The problem at this site is mixed chemistry in a small space. The target is an HPt (histidine-containing phosphotransfer) domain-containing protein from an unclassified Mucilaginibacter; HPt domains relay phosphoryl groups in signalling pathways. Its binding surface is mostly helical. Greasy side chains (I15, F22, L26, V29, A33, V34, I60) lie among acids (D17, E21, D37), bases (K25, K59) and polar groups (S63, H66), with a loop at D17, N18 and N19. A binder has to cover the greasy patches while giving each nearby charge a suitable partner.

Target sequence: MNANKPYDLTTIYAISDNNPEFLEKLLLVFTDAVSADIISLKAAANDNNWPEVGQLAHKIKPSLSHFGITSLTDVIRGLEHNSGTDSAYLKAMVNQLDNVMGNVLMGLKEEFPAVFK

The starting binder was an antibody Fv, numbered here sequentially along each chain.

Starting heavy and light chains: VH: EVQLQESGPSLVKPSQTLSLTCSVTGDSVENNLWSWIRKFPGNKLEYMGYILSEEFIDYHPSLKSRISITRDTSKNQYYLQLNSVTTEDTATYYCASGMGRVWGAGTTVTVSS VL: DIVLTQSPATLSVTPGDSVSLSCRASQSVSRSLHWYQQKSHESPRLLIKYANQLMSGIPSRFSGSGSGTDFTLSINSVETEDFGMYFCQQLFGDAWTFGGGTKLEIK

Folding the sequences together gives this model.
């Protein structure tokens, strides 16, 4: 039942057009790139560099949409457009992003163990 | 339903940068994989690269040092830049959706002094 | 890069003939092999995806077969609108390469 997954791969399957080698590439590129960008985003937030947090959130946002990670839609937009928002609130949003993405990456590794050895 | 149209110069001098635009209608440039492919004189086709997002870009290894594919989601366009062109870059350039499902009409670029 | 070798380079036929076009890969590409048609002054058209899946709107006289390294595009009873260039493309490797093409021309 897909309703409880933290992601929905309908768009990714459509993009890959049943090419299993390209699906593997999409999964690997997603997990590598998003993990690196979340690390950078957390570091920028720790430095109170909210313009850089916004740029990184903007960069991550299409990947969240492609992988159907809809629980983060408001979080990623709020981190992207963060001017005038309290820094403690923004740091809470960063923690939410990190937690949900941790669950997403774990779920993908469980569903595709041959891809993520 | 998806339509693609290439635009840009038809003549570029050696050592310059070739810049092309693909305008997309019938789909959002955010929702698909978008490619550049070229056809040389003599009917040889070369897959140049694609963009899915700023985190998902891939280039043919032989072009990697001088190619850039970017997009502008507000204009629903994506772009090719090819630096340091030579006469061997003379070709018809196509934009294409997905893994070749829909192709643009193509634009012929001549690299000549 | 995975090299695709298409043969013959040119195939001269009379309308009504049945023909087969060959695409051979330098290493296995599984079934990740597409066929394109390109007529004079037109952009390429995807005929067959994944070795044997005929695209919607393509006449049933076209068919594809093969897997691994050897692939065939077959046209039963060639019609005058079928003359032009045919290209195979592999989508298995990191670089998605094309074959050199087969020109189908009127005898």
């Amino acid at each position: 039942m897909n309703a409880n997954k933290p992601y929905d791969l309908t768009t990714i399957y459509a993009i890959s057009d049943n090419n299993p080698e390209f699906l593997e590439k999409l999964l690997l590129v997603f997990t590598d790139a998003v993990s690196a960008d979340i690390i950078s985003l957390k570091a920028a937030a720790n430095d109170n560099n909210w313009p850089e947090v916004g740029q990184l959130a903007h960069k991550i946002k299409p990947s969240l949409s492609h992988f159907g990670i809809t629980s983060l839609t408001d979080v990623i937009r709020g981190l992207e457009h963060n001017s005038g928002t309290d820094s403690a609130y923004l740091k809470a949003m960063v923690n939410q992003l990190d937690n949900v993405m941790g669950n997403v990456l774990m779920g993908l590794k469980e569903e595709f163990p041959a891809v993520f050895k | 339903e998806v339509q693609l149209q290439e635009s840009g110069p038809s003549l570029v001098k050696p050592s310059q940068t070739l810049s092309l635009t693909c305008s997309v209608t019938g789909d959002s440039v955010e929702n698909n994989l978008w490619s550049w492919i070229r056809k040389f004189p003599g009917n040889k086709l070369e897959y140049m690269g694609y963009i899915l997002s700023e985190e998902f870009i891939d280039y043919h290894p032989s072009l990697k040092s001088r190619i850039s594919i970017t997009r502008d989601t507000s204009k629903n366009q994506y772009y090719l830049q090819l630096n340091s062109v030579t006469t061997e870059d003379t070709a018809t350039y196509y934009c294409a959706s997905g893994m070749g499902r829909v192709w643009g009409a193509g634009t012929t670029v001549t690299v000549s002094s | 890069d995975i090299v695709l070798t298409q043969s013959p380079a040119t195939l001269s036929v009379t309308p009504g003939d049945s023909v087969s076009l060959s695409c051979r890969a330098s290493q296995s590409v599984s079934r990740s092999l597409h066929w394109y048609q390109q007529k004079s002054h037109e952009s390429p058209r995807l005929l067959i995806k994944y070795a044997n899946q005929l695209m919607s709107g393509i006449p049933s006289r076209f068919s594809g077969s093969g897997s691994g390294t050897d692939f065939t595009l077959s046209i039963n009873s060639v019609e005058t609108e079928d003359f032009g260039m045919y290209f195979c493309q592999q989508l298995f490797g990191d670089a998605w390469t094309f074959g050199g093409g087969t020109k189908l021309e009127i005898k």

In the starting model, heavy L33, Y50 and M99 and light W96 covered target F22, while heavy F56 lay against L26 and V29. Heavy E55 touched A33, K59 and I60 and hydrogen-bonded to S63, with D37 also nearby. Heavy D58 formed a salt bridge with K25, and heavy R101 and light K49 did so with D17. Light Y50, L91 and F92 lined the stretch from D17 to E21.

The structures and the changes in binding described here were all computed by models; none was measured. Each variant was compared with the reference, the best-ranked design up to that point.

## Variant 1: heavy E30M

Heavy E30M, in CDR-H1, was predicted to weaken binding, so the reference stayed as it was. E30 had hydrogen-bonded to target H66 through its backbone, and M30 kept that bond. The contacts therefore do not account for the result. One possible reason is the loss of the glutamate's negative charge, which may have suited the wider surroundings.

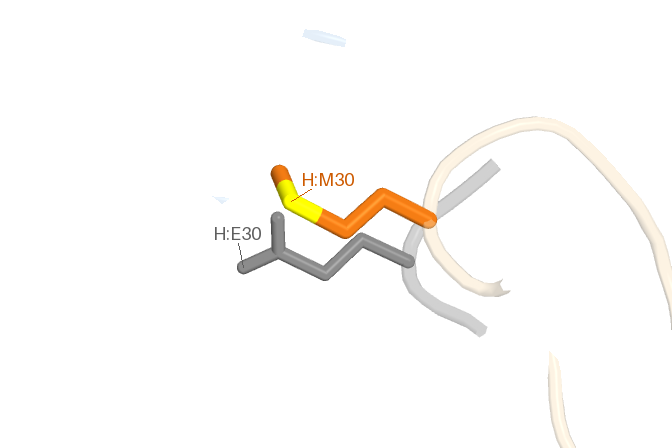
Heavy E30M, with the old side chain in gray and the new one in orange; no target residue, which would be blue, is close enough to be drawn. Here and below, any dashes link polar atoms that lie close in one sampled model; the text follows the consensus of the predictions, so the two can differ.

## Variant 2: heavy S53F/light F92Y/light W96F

This triple substitution, one change in CDR-H2 and two in CDR-L3, had a strongly negative predicted effect, and the reference was kept. Before it, heavy S53 touched target P62, light F92 touched E21 and light W96 covered F22. Afterwards the model gave no reliable placement of the binder, so there were no new contacts to compare. Phenylalanine is much larger than serine, and crowding at heavy 53 may have contributed, but the three changes were not separated.

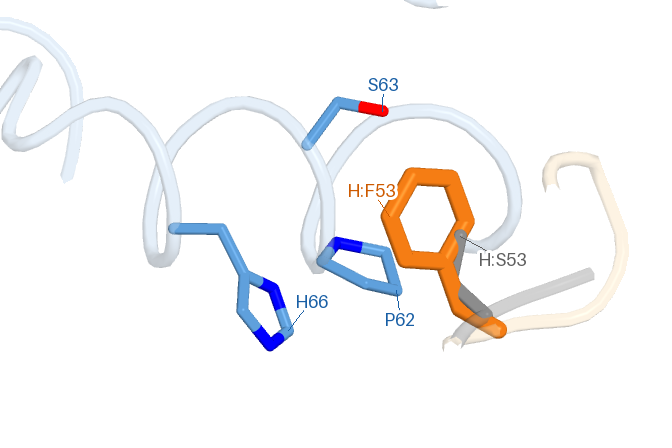
Heavy S53F, shown near target P62, S63 and H66.

## Variant 3: heavy N31A/light S32Y/light Y50F

With substitutions in CDR-H1, CDR-L1 and CDR-L2, this variant ranked far lower than the reference, which did not change. Heavy N31 had only grazed target I15, and light S32 had only grazed N19 and E21. Light Y50 did more: it touched D17 and N19, and its side chain hydrogen-bonded to the backbone of D17. The new interface could not be modelled reliably. Phenylalanine lacks tyrosine's hydroxyl and cannot make that bond, a likely but unisolated part of the loss.

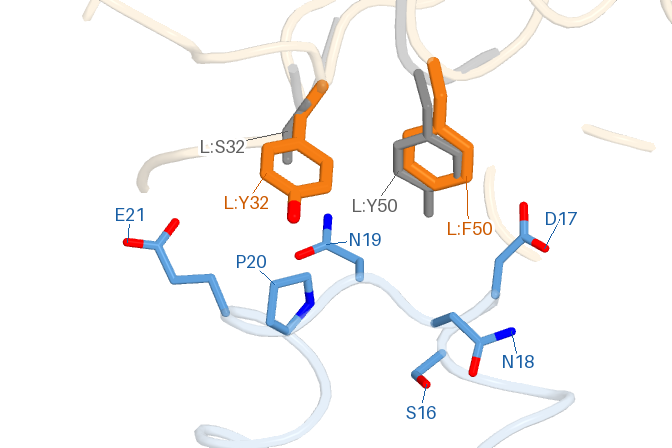
Light Y50F and light S32Y, shown near target S16, D17, N18, N19, P20 and E21.

## Variant 4: light L91R/light F92W

These neighboring CDR-L3 substitutions were together predicted to destabilize the complex severely, and the reference was retained. L91 had used its backbone to hydrogen-bond to target N19, while the F92 ring rested against E21. No trustworthy arrangement emerged for R91 and W92. Tryptophan's extra bulk may have been hard to fit beside E21, though the pair leaves the effect of each change unknown.

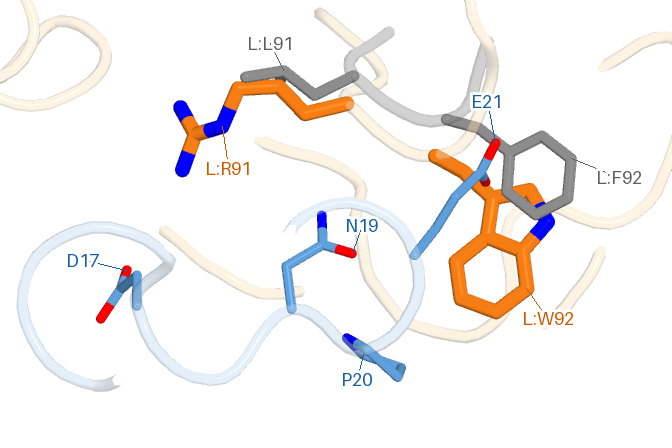
Light F92W and light L91R, shown near target D17, N19, P20 and E21.

## Variant 5: heavy N31D/light S32N

This pair, in CDR-H1 and CDR-L1, was predicted to strengthen binding and became the new reference. Heavy D31 made no lasting contact with the target, where N31 had only grazed I15. The visible gain was on the light chain: S32 had scarcely met target N19 and E21, whereas N32 hydrogen-bonded to both. Asparagine's longer polar side chain probably suits this polar edge better than serine's, although the contribution of heavy D31 was not tested separately.

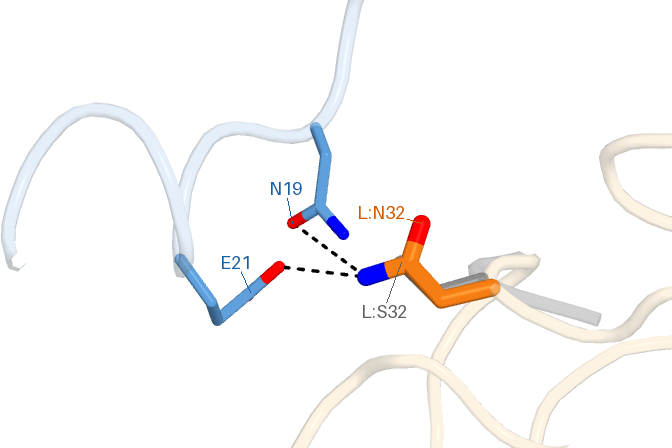
Light S32N, shown near target N19 and E21.

## Variant 6: light L91E/light F92L

In CDR-L3, this double substitution had a negative predicted effect, leaving the reference in place. E91 preserved the backbone hydrogen bond to target N19, and L92 still touched E21. Light N32, however, lost its hydrogen bond to E21. A plausible reason is that E91 added negative charge to a neighborhood already holding D17 and E21, but the change at 92 came with it.

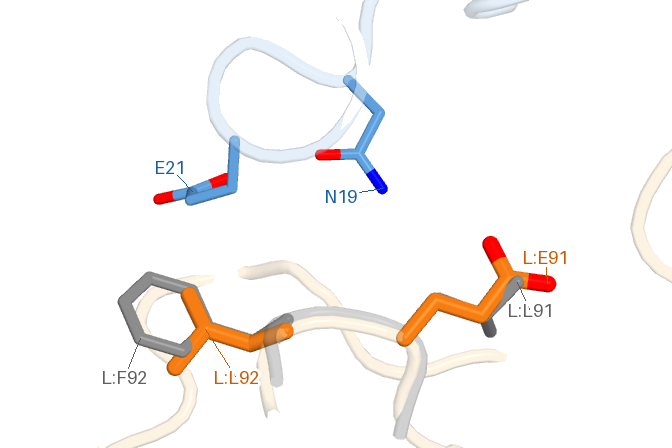
Light L91E and light F92L, shown near target N19 and E21.

## Variant 7: light F92E

Light F92E, a single CDR-L3 substitution, was predicted to diminish binding greatly, and the reference stood. E92 still touched target E21, but now one acid faced another where an uncharged ring had been. The backbone bond from light L91 to N19 disappeared, as did the salt bridge between heavy R101 and D17; a new contact from heavy L33 to I15 did not make up for them. Because nothing else was changed, the loss can be assigned to this substitution, with charge repulsion the likely cause.

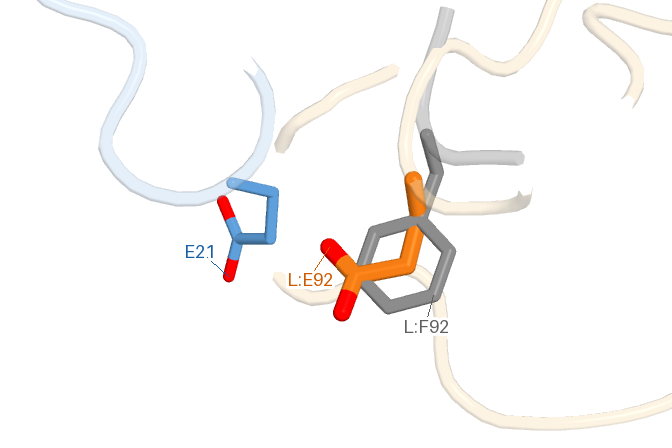
Light F92E, shown beside target E21.

## Variant 8: heavy Y50R/heavy S53T/light L91F

With two changes in CDR-H2 and one in CDR-L3, this variant ranked much lower than the reference, which was carried on unchanged. Heavy Y50 had covered target F22, heavy S53 had touched P62, and light L91 had made its backbone bond to N19. The variant's interface could not be placed with confidence. R50 exchanged an aromatic ring for a charged chain beside greasy F22, which may have hurt, but the set does not show which change mattered most.

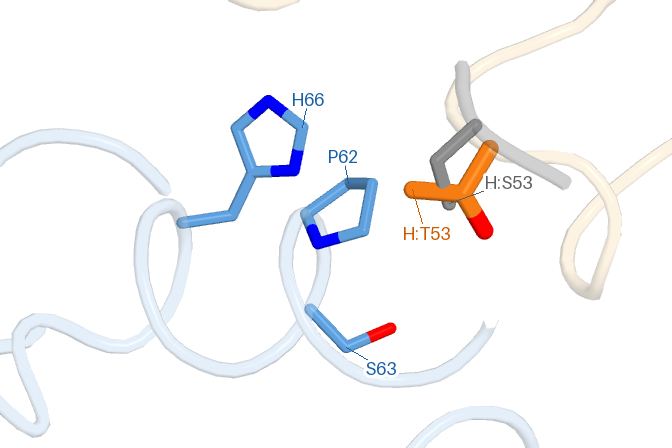
Heavy S53T, shown near target P62, S63 and H66.

## Variant 9: heavy E30N/light D94I

This pair, in CDR-H1 and CDR-L3, was predicted to destabilize the complex, so the reference remained. Heavy N30 kept the backbone hydrogen bond to target H66. Light D94 had lightly touched K25, and I94 made no lasting contact. Hydrogen bonds from light Y50 to D17 and from light L91 to N19 were also lost. Removing an acid near basic K25 is one likely cost, although the change at heavy 30 cannot be cleared.

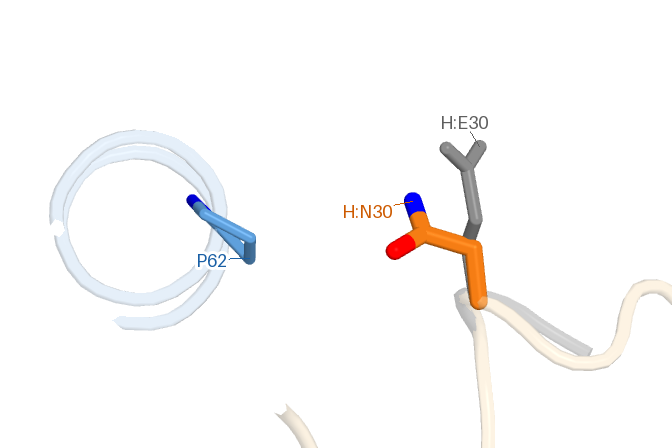
Heavy E30N, shown near target P62.

## Variant 10: light L91K

Light L91K, alone in CDR-L3, was predicted to boost binding and was carried forward as the reference. K91 kept the backbone hydrogen bond to target N19, which does not depend on the side chain's identity. Light Y50 gained a side-chain hydrogen bond to the backbone of N19. Lysine's positive charge probably suits a region containing D17 and E21, even though no direct salt bridge from K91 was modelled.

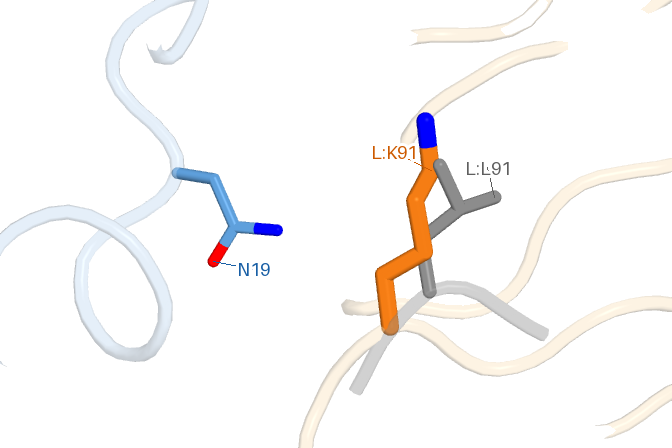
Light L91K, shown near target N19.

## Variant 11: heavy L33I/heavy F56W/heavy R101K

These three heavy-chain substitutions, one in each CDR, had a strongly negative predicted effect, and the reference did not move. I33 still touched target I15 and F22. W56 reached I12, F30 and F67 as well as the L26 and V29 already met by F56. Yet K101 lost the salt bridge R101 had made with D17, and heavy E55 lost its hydrogen bond to S63. The wider contact of W56 evidently did not compensate; its bulk may have disturbed the fit, but the contacts do not settle the cause.

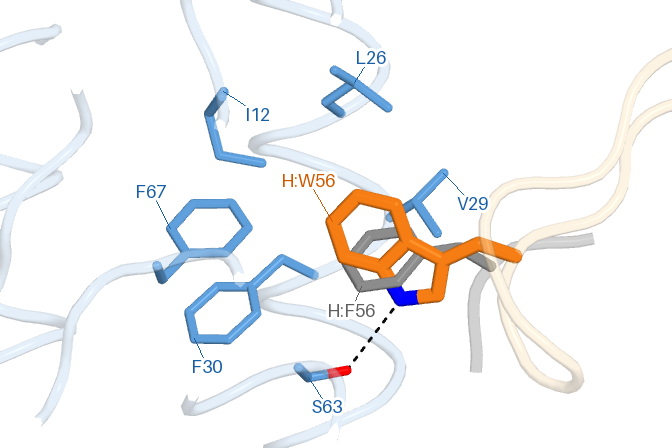
Heavy F56W, shown near target I12, L26, V29, F30, S63 and F67.

## Variant 12: heavy E55Y/light W96F

This pair, in CDR-H2 and CDR-L3, ranked higher than the reference and replaced it. Heavy E55 had touched target K59 and hydrogen-bonded to S63, but it also sat close to D37, another acid. Y55 spread across A33, V34, D37, K59 and I60 and hydrogen-bonded to D37. Heavy E54 gained contact with K59, while heavy M99 lost its touch on D17. Light F96 still covered F22. Replacing an acid that faced D37 with an uncharged aromatic side chain probably helped, though light W96F was not tested apart from it.

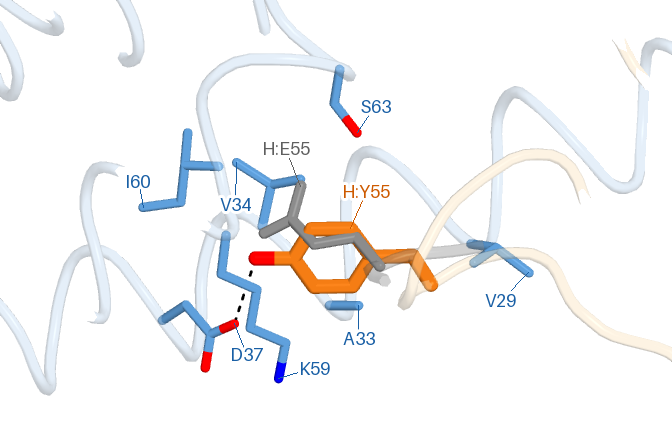
Heavy E55Y, shown near target V29, A33, V34, D37, K59, I60 and S63.

## Variant 13: heavy V29I/heavy S53D/heavy M99F

Spread over all three heavy-chain CDRs, these substitutions were predicted to weaken binding, and the reference was not replaced. Neither V29 nor I29 held a lasting target contact. S53 had only brushed target S63 and H66, whereas D53 hydrogen-bonded to both. F99 still covered F22 but lost M99's contact with S16, and light N32 lost its bond to E21. Rigid phenylalanine may fit less well than flexible methionine at heavy 99, but this is unproven.

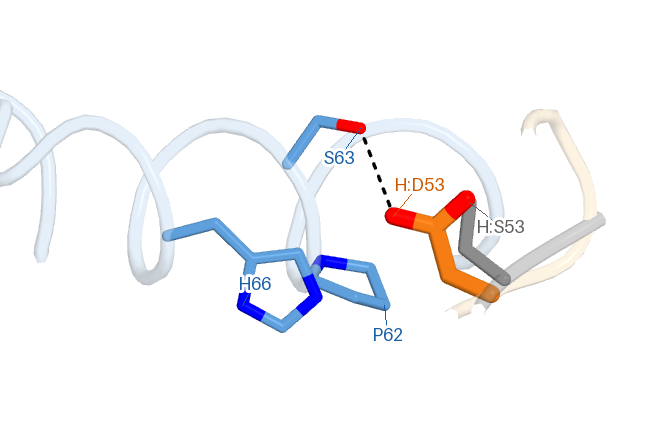
Heavy S53D, shown near target P62, S63 and H66.

## Variant 14: heavy Y55E/light N32S/light K91L

This variant, changed in CDR-H2, CDR-L1 and CDR-L3, was predicted to bind far more weakly, so the reference held. It gave up heavy Y55's broad contact around target D37 and K59, light N32's bonds to N19 and E21, and K91's positive charge. E55 would again set an acid near D37, a likely penalty. Still, all three residues were those of the starting design, which had a well-defined model, so the failure to obtain one here is not fully explained.

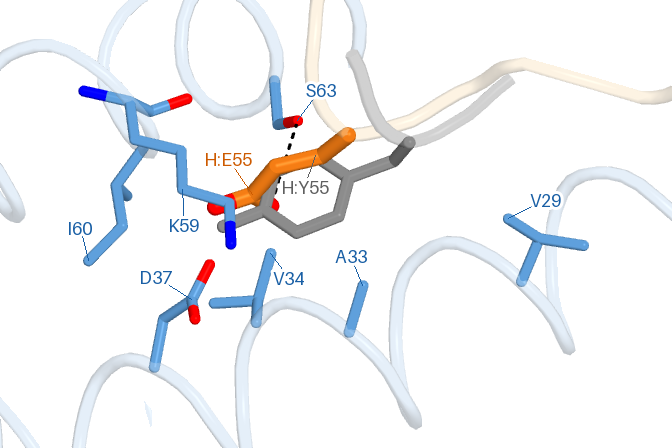
Heavy Y55E, shown near target V29, A33, V34, D37, K59, I60 and S63.

## Variant 15: heavy S53D/light K91L

Pairing a CDR-H2 change with one in CDR-L3, this variant had a negative predicted effect and did not displace the reference. D53 touched target P62 and H66 and hydrogen-bonded to S63 and H66. L91 kept the backbone bond to N19, but light Y50 lost its bond to that residue's backbone, and heavy E30 lost its bond to H66. Losing lysine's positive charge near D17 and E21 is the likelier cost, consistent with the earlier gain from light L91K alone.

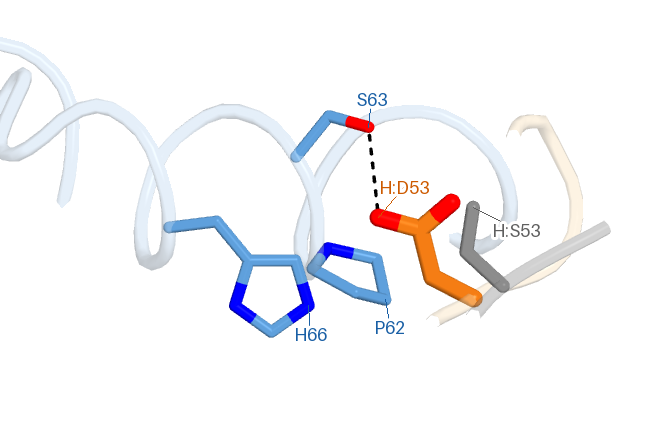
Heavy S53D in the pair with light K91L, shown near target P62, S63 and H66.

## Variant 16: heavy Y50R/heavy F56Y

These two CDR-H2 substitutions were predicted to destabilize the complex strongly, and the reference was kept. Y50 had covered target F22 and hydrogen-bonded to K25; F56 had touched L26, V29 and F30. With R50 and Y56 the model found no dependable interface. Arginine would bring a positive charge toward K25, a probable source of repulsion, but F56Y may also have contributed.

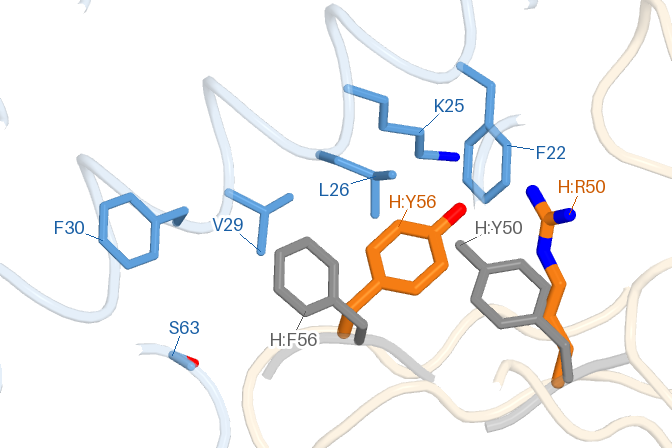
Heavy F56Y and heavy Y50R, shown near target F22, K25, L26, V29, F30 and S63.

## Variant 17: heavy V29I/heavy S53D/heavy F56V

This trio, one change in CDR-H1 and two in CDR-H2, was predicted to stabilize the complex and became the reference. I29 again made no lasting contact. D53 hydrogen-bonded to target H66, and V56 touched only L26, giving up F56's contacts with V29 and F30. Meanwhile heavy D31 met T11 and hydrogen-bonded to H66, and heavy M99 regained D17. The smaller valine may have let neighboring residues settle better, but the three effects were not separated.

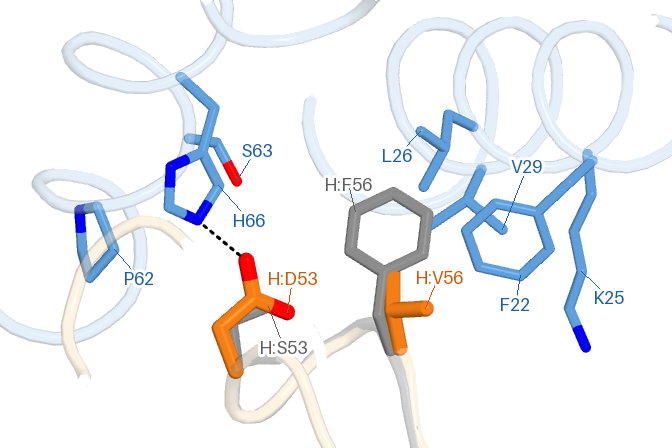
Heavy F56V and heavy S53D, shown near target F22, K25, L26, V29, P62, S63 and H66.

## The final design

The last variant was the best overall, and it ranked far higher than the starting design. It carried heavy V29I, N31D, S53D, E55Y and F56V, and light S32N, L91K and W96F.

Final heavy and light chains: VH: EVQLQESGPSLVKPSQTLSLTCSVTGDSIEDNLWSWIRKFPGNKLEYMGYILDEYVIDYHPSLKSRISITRDTSKNQYYLQLNSVTTEDTATYYCASGMGRVWGAGTTVTVSS VL: DIVLTQSPATLSVTPGDSVSLSCRASQSVSRNLHWYQQKSHESPRLLIKYANQLMSGIPSRFSGSGSGTDFTLSINSVETEDFGMYFCQQKFGDAFTFGGGTKLEIK

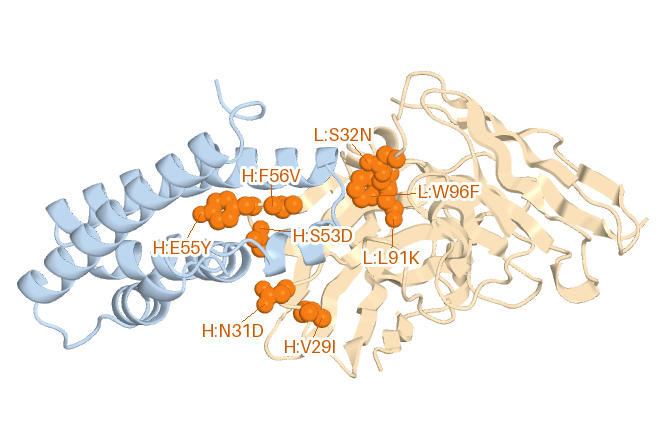
The whole final complex, with the target in pale blue, the binder in pale orange and the side chains that differ from the start as orange spheres.

## What this target wants from a binder

The predictions favor a greasy and aromatic group around target F22: heavy L33, Y50 and M99 with light F96. Arginine at heavy 50 appeared in two strongly negative variants, never alone. Phenylalanine at heavy 99 also fared worse, in company.

Near D37 and K59, they favor tyrosine at heavy 55 over glutamate. Beside it, a compact greasy residue at heavy 56 looks sufficient: tryptophan made more contacts in a variant that ranked far lower. At heavy 31 and 53, aspartate can bond to H66, but D53 appeared in both weaker and stronger variants, so its value depends on its partners or remains unproven. Glutamate at heavy 30 is worth keeping, since methionine alone was predicted to weaken binding.

Around D17, N19 and E21, the light chain does best with polar or positive groups: N32, K49, Y50 and K91. Lysine at 91 has the clearest support, having helped alone. Light F92 should stay uncharged and aromatic; glutamate there, tested alone, was strongly unfavorable beside E21. Near K25, an acid such as light D94 is the better match.

Above all, the predictions advise against placing acid against acid or base against base, and against judging a substitution by its number of contacts alone.